Editing a Minibinder Against a Thalassotalea Phosphatase

The starting design is a 65-residue minibinder with no reliable predicted position on its target. That target is a protein from an unclassified Thalassotalea in which a DSP-PTPase phosphatase is fused to an NAD+ kinase domain, and the sequence used here may cover just one domain.

Target: MELKSIVSKLAMINVMLPQENLLVGGQPTSADLLFLQKMGIRQVINLRPKTEPLGYDEQAICQQLQLFYHVIPVTDITTLTRDNAKQLYQLLVVNEPTLVHCASGNRVGALIALMAFWLQHCSAEDAYFLGLQSGLTKLAPEVKKLLGLSSC

Starting design: MSKLKKYTKEQKKLLIEALEAQVKMEDEGYQPTQEGLILLQDIMNGKEPVNEENLEKFKKLFKPR

Co-folded model of the target and the binder:
Amino acid sequence: MELKSIVSKLAMINVMLPQENLLVGGQPTSADLLFLQKMGIRQVINLRPKTEPLGYDEQAICQQLQLFYHVIPVTDITTLTRDNAKQLYQLLVVNEPTLVHCASGNRVGALIALMAFWLQHCSAEDAYFLGLQSGLTKLAPEVKKLLGLSSC
Amino acid sequence: MSKLKKYTKEQKKLLIEALEAQVKMEDEGYQPTQEGLILLQDIMNGKEPVNEENLEKFKKLFKPR
Repeated sequence: MELKSIVSKLAMINVMLPQENLLVGGQPTSADLLFLQKMGIRQVINLRPKTEPLGYDEQAICQQLQLFYHVIPVTDITTLTRDNAKQLYQLLVVNEPTLVHCASGNRVGALIALMAFWLQHCSAEDAYFLGLQSGLTKLAPEVKKLLGLSSC
Repeated sequence: MSKLKKYTKEQKKLLIEALEAQVKMEDEGYQPTQEGLILLQDIMNGKEPVNEENLEKFKKLFKPR
């Protein structure tokens, strides 16, 4: 799946394909989910807690589309935990084509970096790099601290 | 879970610089254009080289959010 063939057809922002079976980005619309299902996505992992309104019933839409659906609530750095990273890792290990999303993709990149570091045993530098490739933006300073990379 | 793509030390430095520039731009209220997202993915996929010219192009491909 080439990013250029799908980016023009998606409303969701900050779409990236850091790995063959791993699509990341911001909040999809229901039309985005239908399109992605047709393109081969089989699993959706939502990092937004229930307190963030999505504008539609994403679980029900995924159920209708026969997509596996999971929520790993990430709000801020206090929820960038080993347990949440482990949960993400366990869902991705099945190697199904997966969308991981939050509102803008920032929390996705953060949790992927920590998953790579804590669960995949990547070096701190490689984990941070994968995080940036996966949408890490505003949380980058905090992730660098958790990885032991902060120069400040 | 797939393996991380291997980059040379110099390539990683260039990519990190560009991705951190994106972080700064988004903090200032901008987002990558569709062209910018495609360029970044092409660089990461090896369709485009990891070099200063391409990364400077990427840094110019932002729009107000």

All structures and binding outcomes here are computed, and none has been checked by experiment. Each mutant carries one edit and is compared with the template, meaning the best design so far. Edited positions always belong to the binder.

1. With K to E at position 24, in the first helix, predicted binding is essentially unchanged. The edit swaps a positive charge for a negative one, but the binder finds no dependable pose with either, so there are no contacts to compare. The starting design remains the template.

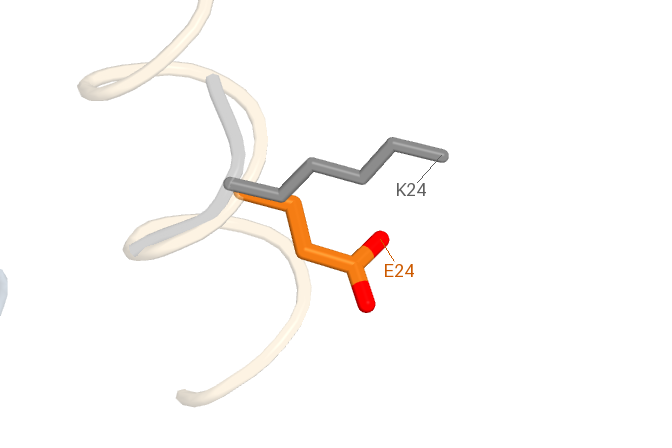
K to E at position 24, with the old side chain in gray and the new one in orange; target residues, blue in these close-ups, are too distant to appear here. These views use one predicted model apiece and draw its polar contacts as dashes; a bond that most other predictions lack is treated as absent in the text.

2. S to E at position 2, in the opening loop, also leaves predicted binding about where it was. The serine had no trustworthy placement, and the longer, acidic glutamate only grazes the target's Q19. That seems too little to matter, and the edit is not kept.

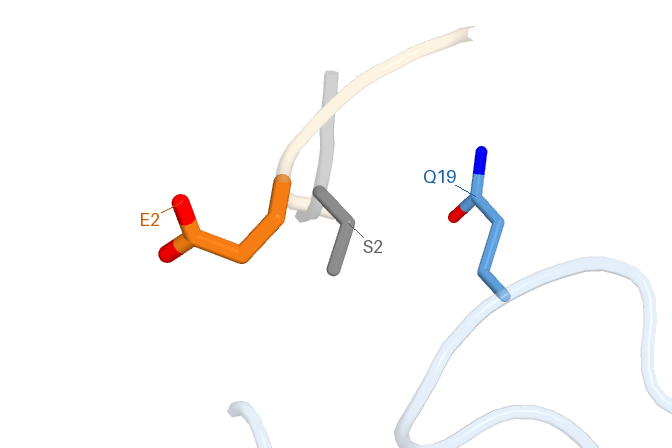
S to E at position 2, shown with the target's Q19.

3. The mutant with K to V at position 12, in the first helix, is predicted to bind more weakly. Neither version settles on the target, so contacts cannot explain the drop. Valine is a poorer helix former than lysine, which may contribute. The edit is dropped.

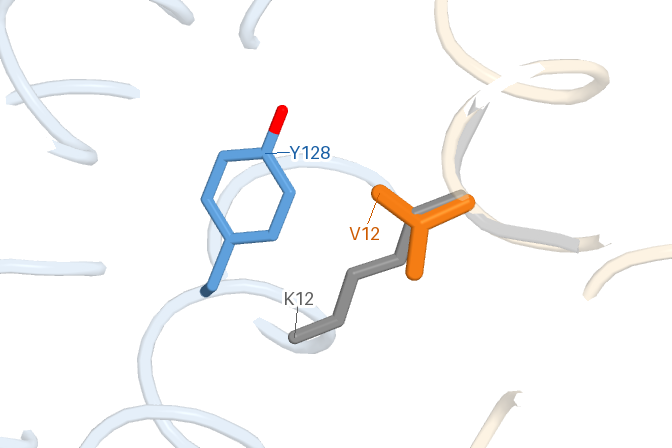
K to V at position 12 with the target's Y128, the old binder overlaid on the new pose.

4. Changing L to Y at position 4, in the opening loop, makes no real difference to predicted binding. An aromatic ring with a hydroxyl replaces a branched, greasy side chain, and the binder's placement is as uncertain as before. Leucine stays.

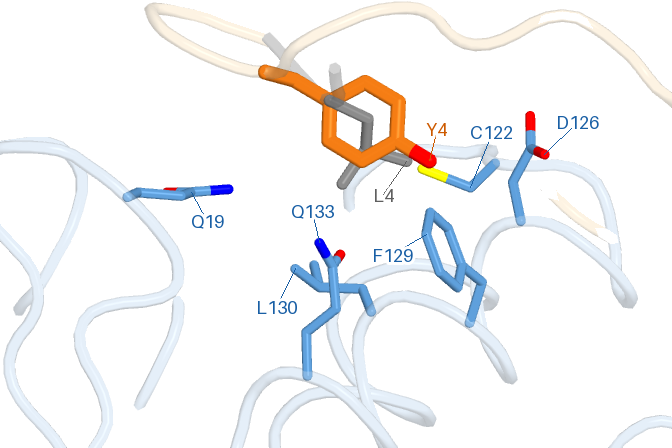
L to Y at position 4, with target residues including D126, F129 and L130.

5. E to S at position 26, in the first helix, is predicted to strengthen binding greatly. With glutamate there was no convincing pose. With serine the binder settles, and the new side chain rests against the target's T137. A small, neutral residue plausibly fits beside this target loop where a long, charged one does not. This mutant becomes the template.

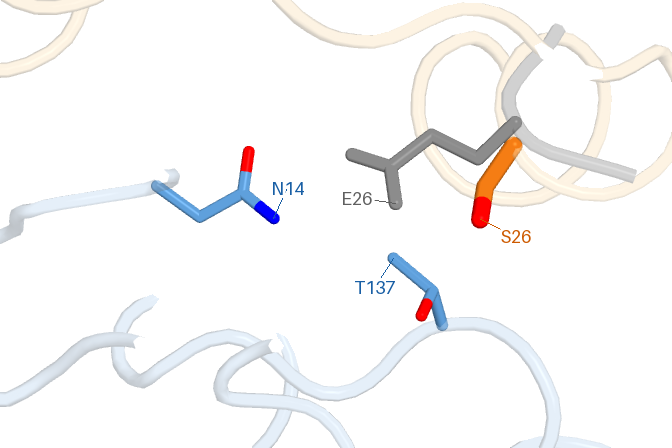
E to S at position 26, with the target's N14 and T137.

6. After L to V at position 19, in the first helix, predicted binding is much weaker. The leucine nestles against the target's F129, L132 and Q133, a largely nonpolar stretch of helix, while the valine mutant has no reliable pose at all. Valine is just as much a hydrocarbon but is shorter and branches closer to the backbone, so this patch appears to need leucine's reach and shape. The template keeps L19.

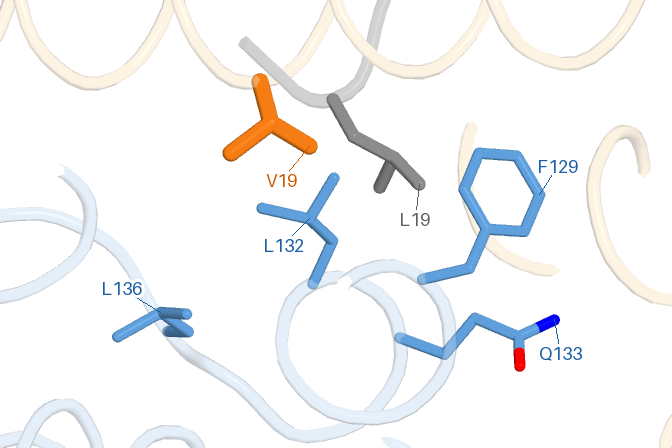
L to V at position 19, with the target's F129, L132, Q133 and L136.

7. Next door, E to L at position 20 is predicted to diminish binding sharply. The glutamate lies against the target's Y128, hydrogen bonds to it and forms a salt bridge with the target's K144. Leucine can make neither polar interaction and only brushes Y128. The binder's K12 also slips off the target's F129. Losing a well-matched acid is the likely cause, and the edit is discarded.

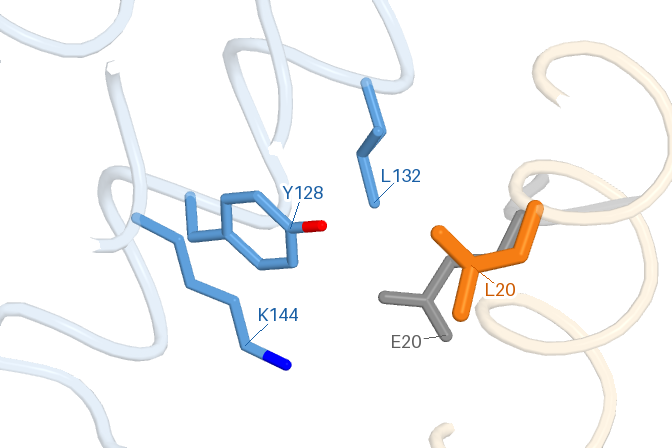
E to L at position 20, with the target's Y128, L132 and K144.

8. Predicted binding is about the same with Q to D at position 34, in the second helix. Glutamine sits against the target's V7 and S8, and the shorter aspartate holds on to V7 alone. Elsewhere, the binder's S2 gains a hydrogen bond to the target's Q19. The site seems to tolerate a smaller, charged residue, but with no clear benefit the template is left as it is.

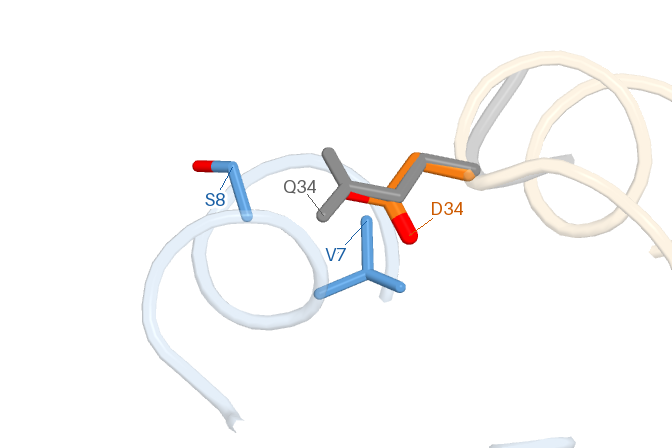
Q to D at position 34, with the target's V7 and S8.

9. M to D at position 1, the tip of the opening loop, leaves predicted binding roughly unchanged. Methionine leans on the target's Q19, whereas aspartate makes no lasting contact, and the binder's K12 loses its packing on the target's F129. Neither contact seems essential in this template. The edit is not carried forward.

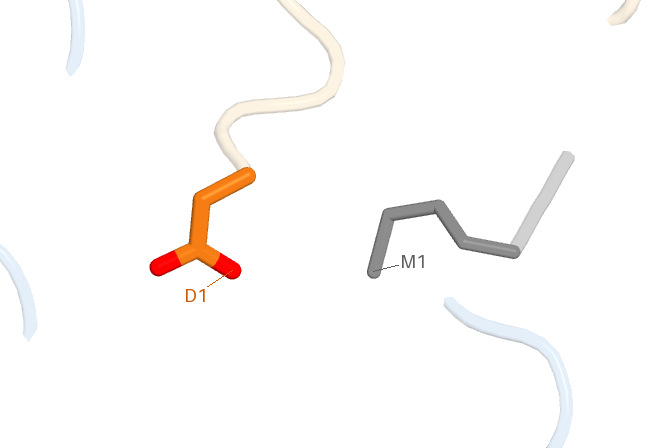
M to D at position 1, with the old binder overlaid on the new pose and no target residue near enough to show.

10. The mutant with L to D at position 40, in the second helix, is predicted to bind far more weakly. The leucine only skims the target's M16, yet with aspartate the binder has no dependable pose. So light a contact hardly explains the loss. The leucine may help hold the binder's own helices together, or a charge may be costly in these nonpolar surroundings. L40 is retained.

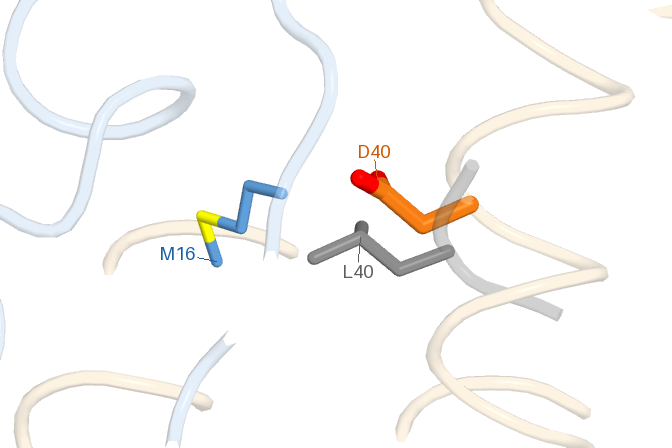
L to D at position 40, with the target's M16.

11. With V to E at position 23, in the first helix, predicted binding is greatly reduced. Valine fits against the target's T137 and A140, but glutamate keeps only T137. The binder's S26 also comes away from the target's T137, and its K12 from the target's F129. A longer, charged side chain probably cannot sit in this snug spot without shifting the helix. The template keeps its valine.

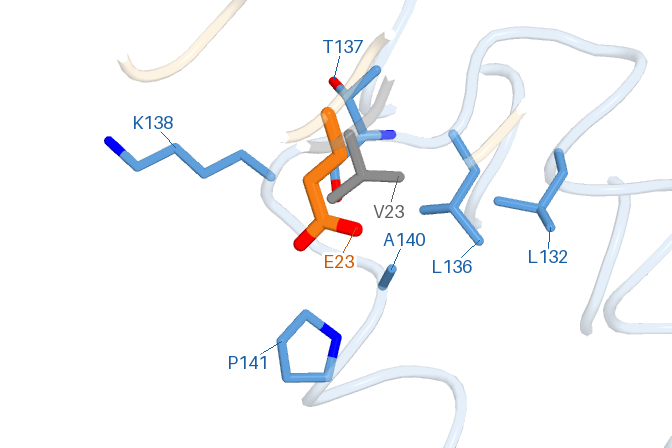
V to E at position 23, with target residues including L132, T137 and A140.

12. Q to Y at position 34 is predicted to weaken binding substantially. Like the glutamine, tyrosine lies against the target's V7 and S8, and it adds a hydrogen bond to the backbone of the target's L10, so the contacts alone do not account for the result. Since aspartate was tolerated here, one inference is that the bulky ring is hard to accommodate. Glutamine stays.

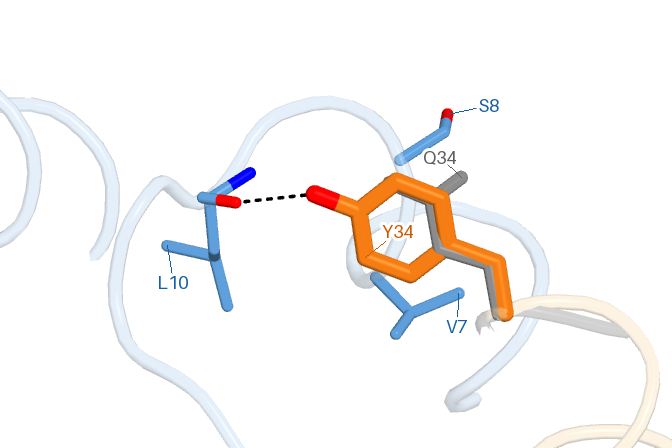
Q to Y at position 34, with the target's V7, S8 and L10.

13. Predicted binding holds about level after Q to E at position 41, in the second helix. Glutamine packs against the target's L3 and L17 and hydrogen bonds to the L17 backbone. Glutamate, similar in shape but lacking the amide's hydrogen bond donor, retains only L3. Elsewhere, the binder's M44 gains contact with the target's F129, its M1 leaves the target's Q19, and its K47 comes near the target's like-charged K4. These shifts may offset one another, and the edit is not adopted.

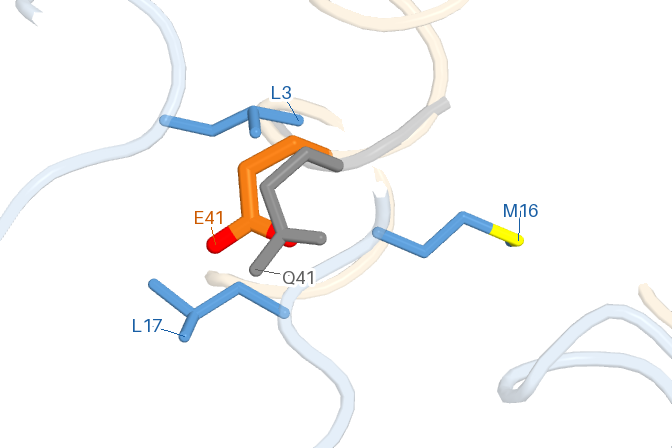
Q to E at position 41, with the target's L3, M16 and L17.

14. Q to E at position 31, in a short strand between the first two helices, has little effect on predicted binding. Both side chains make only glancing contact with the target's I13 and N14. The position probably lies at the rim of the interface, where an added charge can stay in water. The template is unchanged.

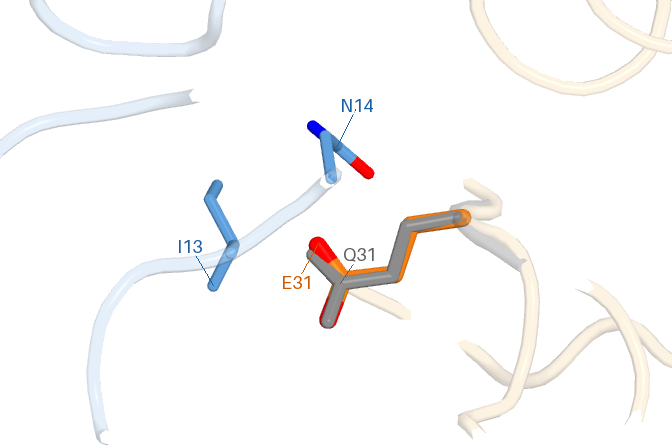
Q to E at position 31, with the target's I13 and N14.

15. With I to V at position 43, in the second helix, predicted binding is improved. Neither residue makes steady contact with the target, and the gain in contacts comes far away, where the binder's M1 now meets the target's L92. The effect is presumably indirect, perhaps because trimming a methyl group adjusts the binder's own packing. This mutant, carrying S26 and V43, is the new template.

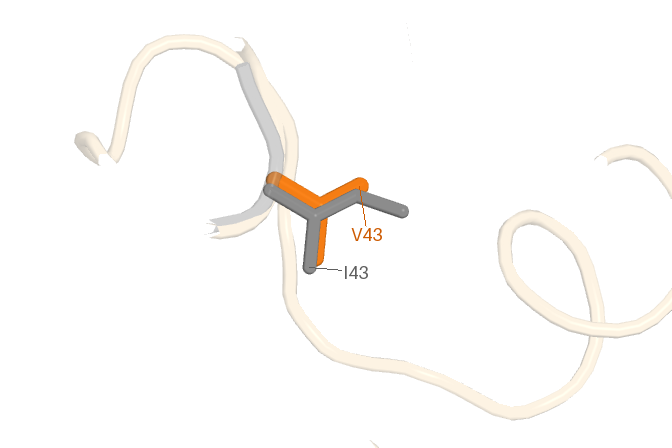
I to V at position 43, with no target residue close enough to draw.

16. S to E at position 26 restores the starting residue, and the mutant is predicted to bind much more weakly. Serine sits against the target's T137, while glutamate only grazes T137 and N14. The losses spread: the binder's L4 leaves the target's D126, its V23 leaves the target's A140, and its Q34 loses a hydrogen bond to the backbone of the target's V7. As mutant 5 suggested, glutamate here seems to keep the whole binder from seating properly. Serine is kept.

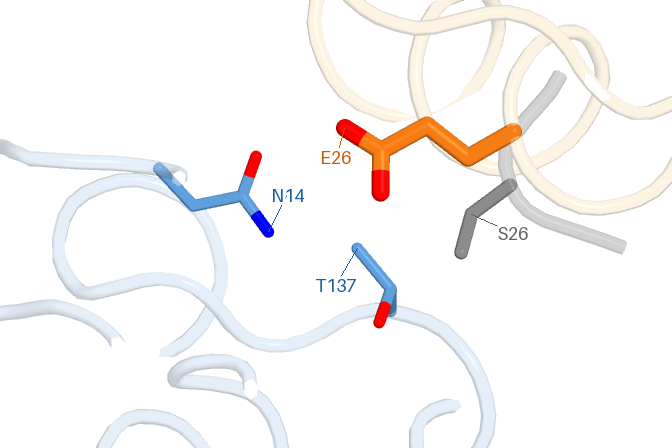
S to E at position 26, with the target's N14 and T137.

17. S to L at position 2 is predicted to boost binding. With serine, this residue offers only a backbone hydrogen bond to the target's Q19. Leucine tucks against the target's Q19, M115, Q120 and L130, and its backbone now bonds to Q120. The backbone of the binder's K3 takes over the bond to Q19, while its M1 gives up contact with the target's M115. A hydrophobic side chain probably anchors the loop in this partly greasy patch, which glutamate did not do in the earlier, unsettled template. The edit is kept.

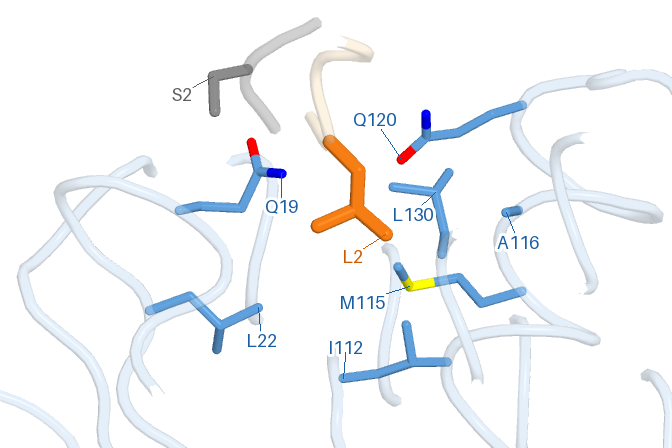
S to L at position 2, with target residues including Q19, M115, Q120 and L130.

The best design overall is mutant 17, which combines E to S at position 26, I to V at position 43 and S to L at position 2. It has a confidently modelled interface and is predicted to bind far more tightly than the starting design.

Final design: MLKLKKYTKEQKKLLIEALEAQVKMSDEGYQPTQEGLILLQDVMNGKEPVNEENLEKFKKLFKPR

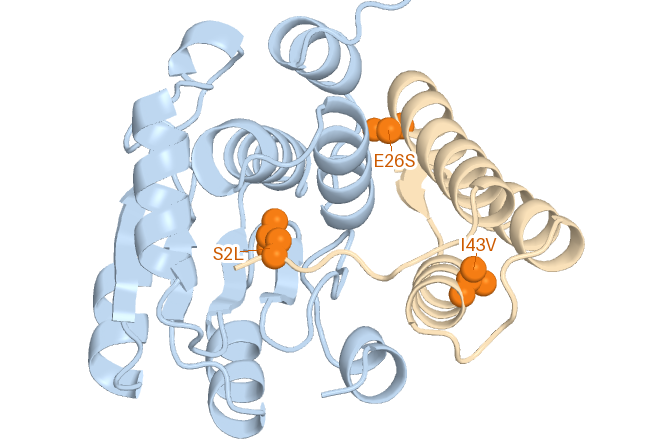
The final complex, with the target in pale blue, the binder in pale orange and the side chains that differ from the start as orange spheres.

For this target, the predictions favor a binder whose first helix presents closely fitted side chains: leucine at 19 against the target's F129 and L132, compact valine at 23 against the target's T137 and A140, and small, neutral serine at 26 beside T137. The binder's Y7, K12, L15 and I16 also gather around the target's F129, although the edits do not establish how much each contributes. Alongside this packing, position 20 is best served by glutamate, paired with the target's Y128 and K144.

The models also favor leucine at binder position 2, reaching the target's M115 and L130. In the second helix they favor a modest polar residue at 34 near the target's V7 and S8, leucine at 40, and valine over isoleucine at 43. Positions 1, 31 and 41 each accept an acid with little predicted change. The edits to avoid, on these predictions, are acids at 23, 26 or 40, valine at 12 or 19, a hydrophobic replacement for the glutamate at 20, and a bulky ring at 34.